Engineer: One arginine stands out on this target: it sits at the middle of the site, long and positively charged, among strands that carry several more. What are we looking at?

Analyst: The target is the acyl-coenzyme A thioesterase THEM4 from a Dehalococcoidia bacterium, or perhaps one domain of it. The binder is a 67-residue miniprotein with a short strand and two helices. Every structure and every change in binding here is computed by a model scoring predicted interfaces; none is measured.

Engineer: Here are both sequences.
Target: MGSEIQPGYRMCFVCGWENPIGLNVTFYSEDGRVRARFTPDERHQGFPGLVHGGILFALLDEVISRAAYLMGDWVLTGRVEVRYVRPARIGEPLDLEGWVERTAGRGYLLAGRLTNPGGETVVEGRGVYVKLPAEFRRRLSARPGALGRPDRPGPAGG
Starting binder: DGWVPVYNFYGSDDNFEEMLAELIAIVEEFLQDMEDNGDDDEDDIEFLEDTLEQLEEAREEYREENQ

Structure prediction before any mutation:
Amino acid sequence: MGSEIQPGYRMCFVCGWENPIGLNVTFYSEDGRVRARFTPDERHQGFPGLVHGGILFALLDEVISRAAYLMGDWVLTGRVEVRYVRPARIGEPLDLEGWVERTAGRGYLLAGRLTNPGGETVVEGRGVYVKLPAEFRRRLSARPGALGRPDRPGPAGG
Amino acid sequence: DGWVPVYNFYGSDDNFEEMLAELIAIVEEFLQDMEDNGDDDEDDIEFLEDTLEQLEEAREEYREENQ
């Protein structure tokens, strides 16, 4: 039962490993789901001590949309429903999880959630996502070195 | 509890109505597929029907604002 690093884009706000203002999150395919972990710091806060809701949404949208990659597709967000269940604290790791609920034609019904260390849901969502149009995919593929693996060590003394 | 509509557009300003039409067609395909397979998951049907209604309202509002 292994996990596999998903590729990403070096300057993406969420997954980009070269973005100096980004979240630098690495996403994994594991057991038919997308997983990641992110520990927010003071730069990510809204109210003091609590993570800004926009940061939570960025993490959620990314992990949800990446569920399509489990099937080899990249998608654009069509319409998403989000429920903020409880606040997240600065300094507490968040576990991100995303999965495919349904597929139909070019569409995906995708879902995901973020949980705190106690296993409690912080934010959750689902939505309709659209497979990237062929023309848009061609433009992305023409950008050399766009897809890559984050330059992060594996678990090291964990 | 809230939800956040996101409409993602690339290219010219006339793509908005085309993108809404595409999203509407995809949601209709989900609903048709569920009906064809006898899938009566109430939560999914409610979400998809609500999404369809809101997309159709957004398209009508766009047409009225851009005449």
The arginine is R102. The binder's F30, on its first helix, lies against it and against the target's T103, A104, G107, Y108 and L109. Had the designers chosen F30Q, would the binder be predicted to hold the target more firmly?

Analyst: No, less firmly, by prediction, so the starting design remains the reference. The model gives no reliable placement for Q30. A likely reason is polarity: glutamine offers this broad patch much less greasy surface than a phenylalanine ring.

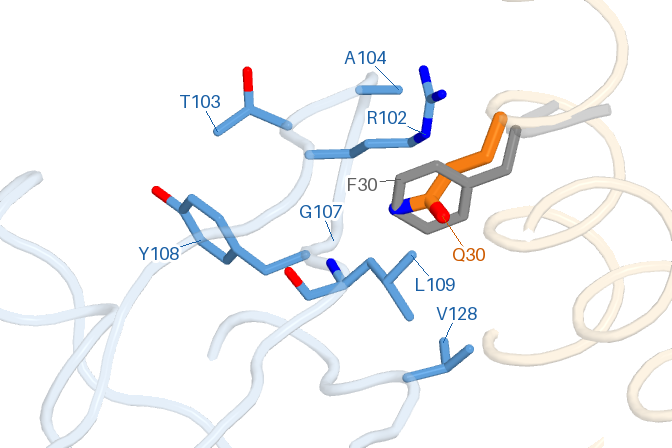
Close-up of F30Q, with the old side chain in gray, the new one in orange and target residues including R102, Y108 and L109 in blue. In every panel, a dashed line is a polar contact in that particular model; the text follows the consensus of the predictions, so the two can differ.

Engineer: Next is W3N, in the loop near the binder's start. W3 rests against the target's E81. Judge the variant: does predicted binding drop?

Analyst: Yes, it drops in the model, and the reference stays. N3 has no trustworthy pose. Asparagine is much smaller than tryptophan and has no aromatic face, which probably leaves E81 less covered.

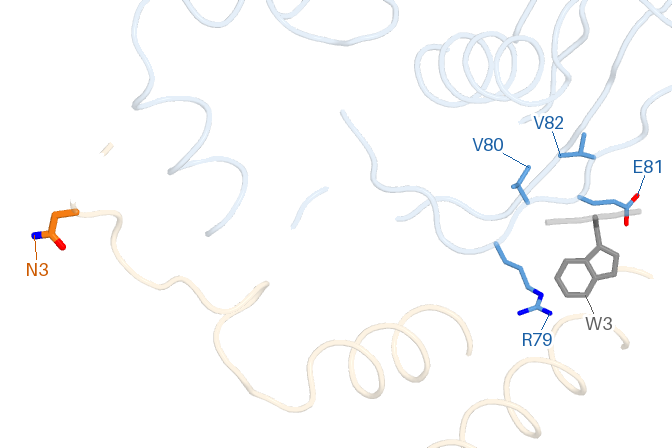
W3N laid onto the earlier design's pose, with the target's R79, V80, E81 and V82.

Engineer: Now E22N/L48T. E22, on the first helix, forms a salt bridge with the target's R106; L48, on the second, only grazes V128. Is this variant predicted to improve on the reference?

Analyst: No, it is a predicted step backward, and the reference is unchanged. Neither new side chain is placed with confidence. Asparagine has neither glutamate's charge nor much greasy surface, which may matter beside R106, but the pair doesn't show which substitution does the harm.

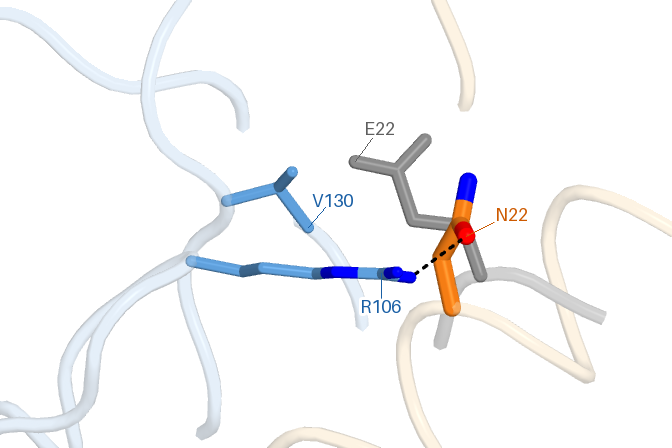
Close-up of E22N, with the target's R106 and V130.

Engineer: V6I is a gentler substitution. V6 is on the binder's strand, against the target's F57 and V80. What does V6I do to predicted binding?

Analyst: Nothing notable; it holds steady, so the reference stays. I6 shows no lasting contact with the target in this model, and the contacts don't explain why that costs nothing. The two side chains are at least alike, both greasy and branched.

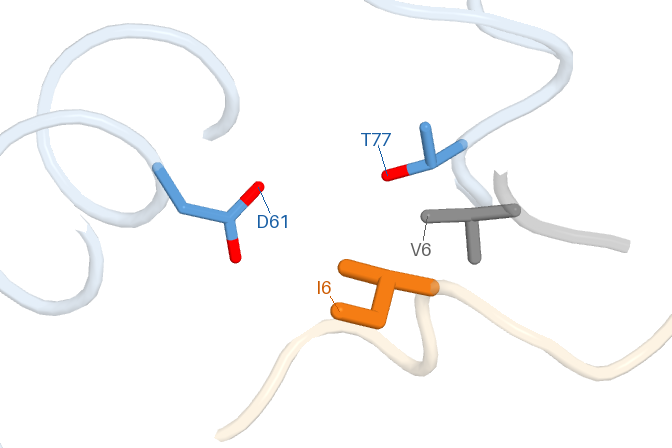
Close-up of V6I, the old binder laid onto the new pose, with the target's D61 and T77.

Engineer: Then four at once: G2D/V6N/M34E/T51W. G2 brushes the target's V82 and R83, V6 covers F57 and V80, M34 lies on R102 and T51 on R79. What consequence does this have for predicted binding?

Analyst: It becomes weaker, according to the model, and the reference is kept. None of the four has a dependable pose. Polar N6 suits greasy F57 and V80 poorly, which may contribute, but the blame can't be divided.

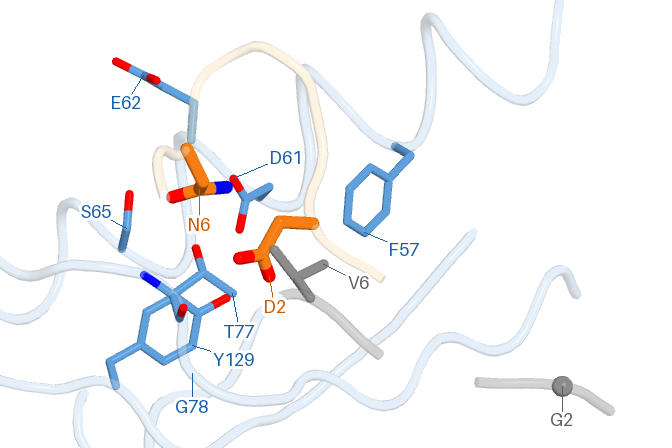
Close-up of V6N and G2D, laid onto the earlier design's pose, with target residues including F57, T77 and G78.

Engineer: Y10Q/F30D returns to the patch around R102. Y10, in a loop, touches the target's L76, and F30 has the contacts we began with. Does this make a better binder, by prediction?

Analyst: No, a worse one, so the reference doesn't move. Both new residues lack a confident placement. An acid might seem welcome near R102, but aspartate is small and charged where F30 also covers greasy neighbors. That is an inference, and Y10Q changes alongside it.

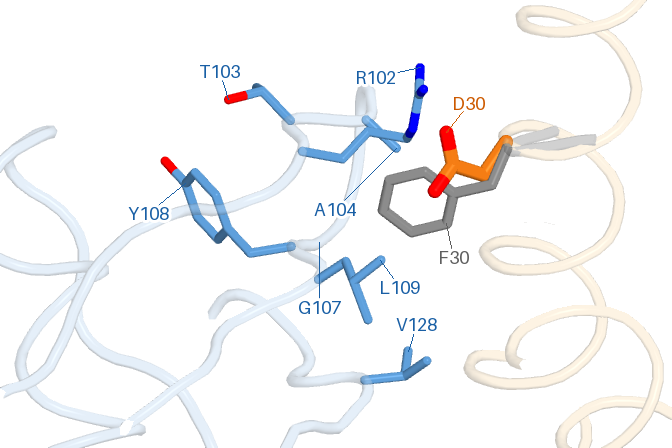
Close-up of F30D, with target residues including R102, Y108 and L109.

Engineer: D44N is on the second helix. D44 forms salt bridges with the target's R102 and R126, yet sits close to E101, another acid. Would the binder be expected to hold on more firmly with asparagine?

Analyst: No, about as firmly as before, and the reference stands. N44 is modelled hydrogen-bonding to E101 and R126 and lying on L109. Losing the charge gives up two salt bridges but also removes the repulsion from E101, so the effects may roughly cancel.

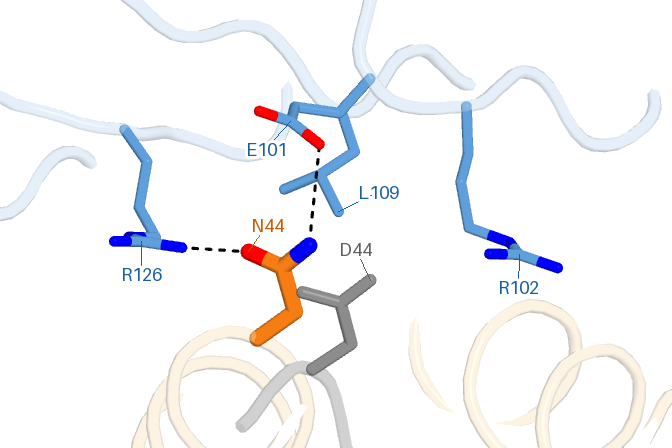
Close-up of D44N, with the target's E101, R102, L109 and R126.

Engineer: N8G is in the loop after the binder's strand, where N8 barely meets the target's L76 and T77. Does predicted binding drop?

Analyst: No, it climbs, and N8G becomes the reference. G8 now pairs backbone to backbone with the target's G78, and the binder's L55 settles on R79. With no side chain, glycine may make a close approach easier. Some contacts elsewhere are lost, including V27 on V128.

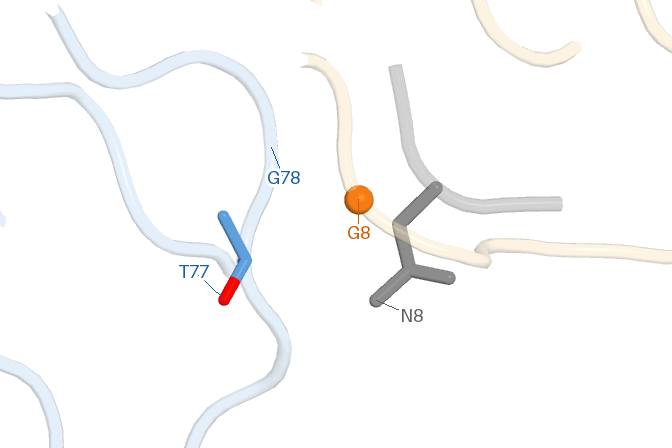
Close-up of N8G, the old binder laid onto the new pose, with the target's T77 and G78.

Engineer: On that reference, E22L removes the acid that bridges to the target's R106. Is it predicted to be an improvement?

Analyst: Yes, an improvement, and it is carried forward. L22 lies against R106 and V130. The salt bridge goes, but leucine's greasy surface probably suits V130 better, and it can still rest along the arginine's carbon chain.

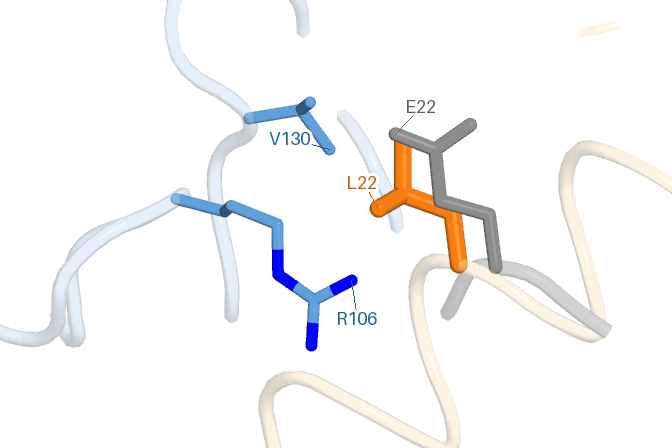
Close-up of E22L, with the target's R106 and V130.

Engineer: L22Q/F47Y, then. L22 covers the target's R106 and V130; F47, on the second helix, covers E81, L109 and R126. What does the pair do to predicted binding?

Analyst: It weakens it, so the reference remains. Q22 hardly reaches V130, as might be expected of a more polar side chain. Y47 keeps L109 and R126 and adds a hydrogen bond to R126's backbone, but no longer covers E81. The two effects aren't separated.

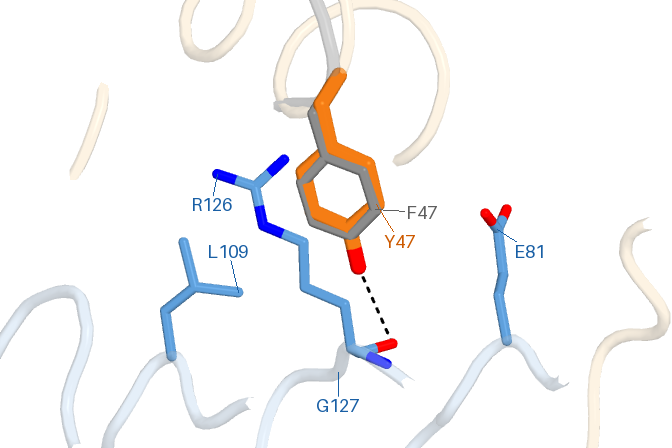
Close-up of F47Y, with the target's E81, L109, R126 and G127.

Engineer: Consider Y7L/F9Y/F30W/D43N. Y7 hydrogen-bonds to the target's R79 and lies on it, F9 touches G78, F30 covers R102 and its neighbors, and D43 comes near R126. What is the predicted consequence?

Analyst: Binding becomes far weaker in the model, and the reference stays. No new side chain is confidently placed. Leucine can't make Y7's side-chain hydrogen bond to R79, a plausible part of the loss, but four substitutions arrive together.

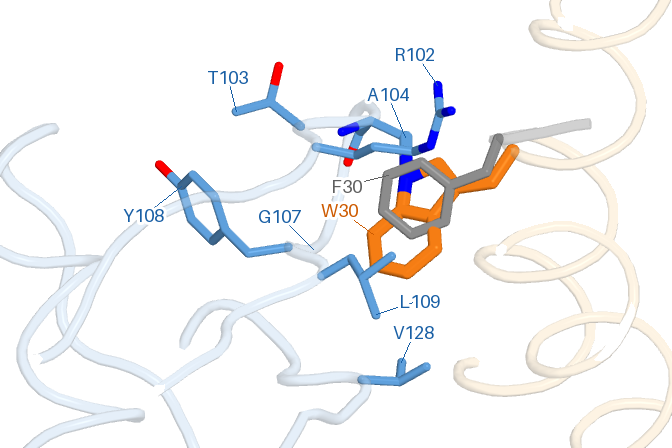
Close-up of F30W, with target residues including R102, Y108 and L109.

Engineer: G8N/F47Y puts asparagine back at position 8, where G8 pairs with the target's G78, and changes F47, which covers E81, L109 and R126. Does it make a better binder, as modelled?

Analyst: No, a worse one, and the reference is kept. N8 retains the backbone bond to G78 and touches T77, so that bond alone can't account for glycine's advantage. Y47 again trades E81 for a hydrogen bond to R126's backbone. The contacts don't settle which change costs more.

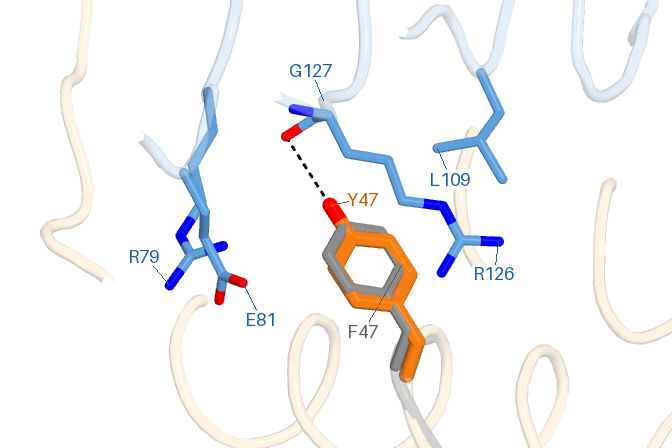
Close-up of F47Y beside G8N, with the target's R79, E81, L109, R126 and G127.

Engineer: L22F/L23I/I26M/L55F swaps greasy for greasy. L22 covers the target's R106 and V130, L23 covers G78, I26 covers R106, G107, V128 and V130, and L55 covers R79. Would the binder be expected to hold more firmly?

Analyst: No, much less firmly, so the reference stands. Yet F22 keeps its contacts, I23 moves to V130, M26 adds Y129 and F55 adds G78. The contact picture doesn't explain the fall; changed side-chain shapes might fit the binder itself less well.

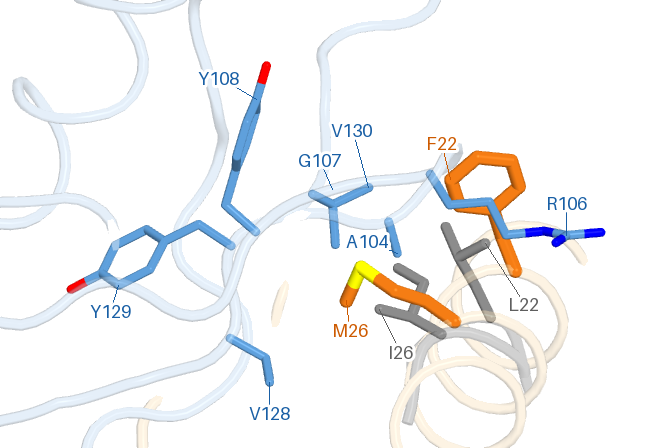
Close-up of I26M and L22F, with target residues including R106, V128, Y129 and V130.

Engineer: F30M/D44Q revisits two positions. F30 covers the target's R102, T103, A104, Y108 and L109; D44 bridges to R102 and R126 with E101 uncomfortably near. Does predicted binding drop?

Analyst: No, it climbs, and both substitutions join the reference. M30 stays on R102, A104, Y108 and L109, while Q44 hydrogen-bonds to R102 and lies on L109. Methionine keeps the patch greasy and glutamine removes the charge near E101, which may both help, though neither is isolated.

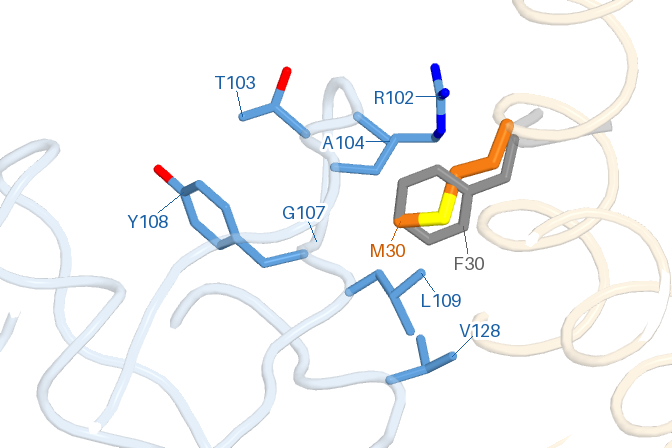
Close-up of F30M, with target residues including R102, A104, Y108 and L109.

Engineer: G2N/V4I/M19F/A21S comes next. G2 brushes the target's V82, R83 and Y84, V4 pairs with V82 through the backbone, M19 grazes V130, and A21 has no steady contact. Is this predicted to beat the reference?

Analyst: Yes, it is, and all four are carried forward. I4 keeps the backbone pairing and now covers Y84, F19 covers G78, N2 still only brushes the target, and S21 touches nothing steadily. The larger greasy side chains at 4 and 19 are the likelier contributors, but that is a guess from contacts.

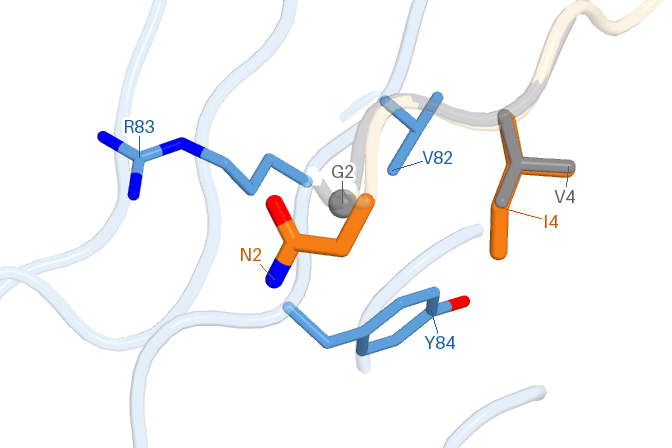
Close-up of V4I and G2N, with the target's V82, R83 and Y84.

Engineer: V6I/Y10Q/M30L mixes familiar positions. V6 covers the target's F57 and pairs with V80's backbone, Y10 touches L76, and M30 covers R102, A104, Y108 and L109. What does it do to predicted binding?

Analyst: It strengthens it, and the trio enters the reference. I6 keeps the pairing and covers F57 and V82; L30 covers R102, T103 and A104; Q10 has no steady contact. Isoleucine's extra bulk may help on the strand, but the gain belongs to the set.

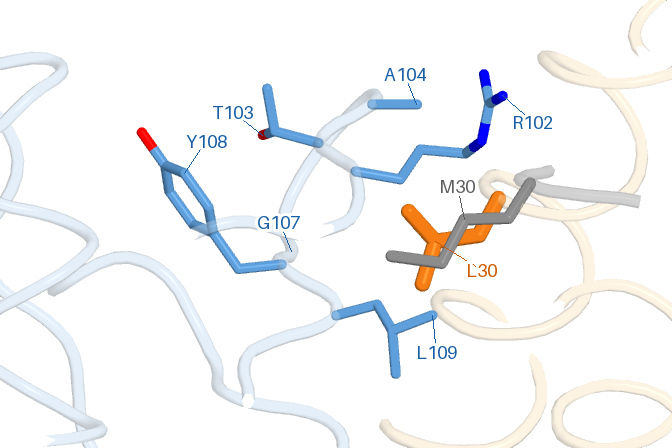
Close-up of M30L, with target residues including R102, T103, A104 and Y108.

Engineer: And I4M/F47M/L48I? I4 pairs with the target's V82 and covers Y84, F47 covers L109, R126 and G127, and L48 covers L109. What consequence is predicted?

Analyst: Binding becomes far weaker, and the reference is unchanged. M4 and I48 keep their contacts, and M47 loses only G127. Losing F47's aromatic ring may matter, but the contacts don't explain so large a fall.

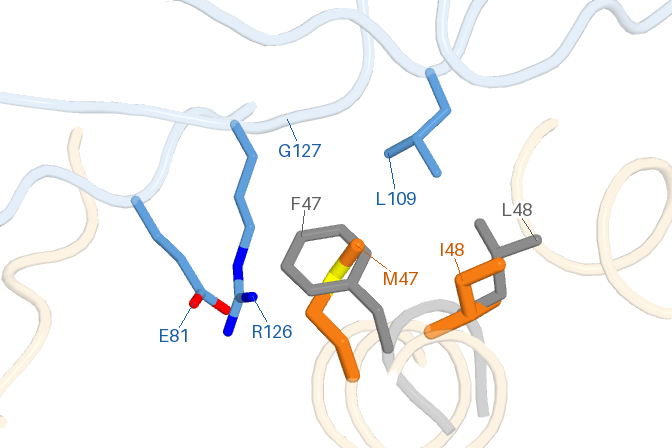
Close-up of F47M and L48I, with the target's E81, L109, R126 and G127.

Engineer: So which design finishes best?

Analyst: The one with V6I/Y10Q/M30L added to the earlier gains, predicted to be far better than the start.
Final binder: DNWIPIYGFQGSDDNFEEFLSLLIAIVEELLQDMEDNGDDDEDQIEFLEDTLEQLEEAREEYREENQ

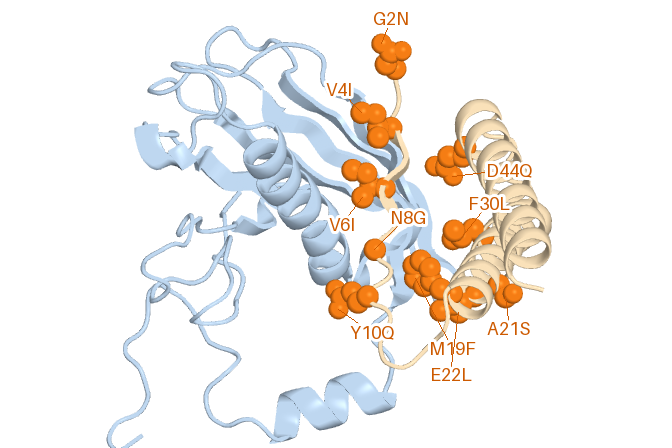
The whole final complex, target in pale blue and binder in pale orange, with side chains that differ from the start as orange spheres.

Engineer: What does this target want from a binder?

Analyst: The predictions favor a greasy side chain at binder position 30, against R102 and its neighbors. Glutamine there loses on its own, aspartate and tryptophan lose in company, and methionine and leucine appear in winning sets. Position 22 favors leucine against R106 and V130: it beats glutamate on its own, while asparagine, glutamine and phenylalanine appear only in losing sets.

Engineer: And the strand side?

Analyst: Keep tryptophan at 3, near E81, and glycine at 8, by G78; both have support from single substitutions. Isoleucine at 4 and 6 suits the strand edge at V80 and V82, though valine at 6 does about as well when tested alone. Y7 and Q54 both hydrogen-bond to R79, and the one set that removes Y7 does very badly.

Engineer: What about all those arginines?

Analyst: Acids on the binder's rim answer them in the final model: E29 to R106, D33 and D39 to R102, D43 to R126. Their individual worth is largely untested. At 44, near E101, an uncharged polar residue looks acceptable: asparagine merely matches aspartate, and glutamine arrives in a winning pair. Phenylalanine at 47 looks worth keeping, since tyrosine and methionine appear only in losing sets.

Engineer: And what should be avoided?

Analyst: Polar side chains at the greasy contacts of 22 and 30, and wholesale reshuffling of greasy residues that already fit. Contacts can survive such a reshuffle while predicted binding still collapses.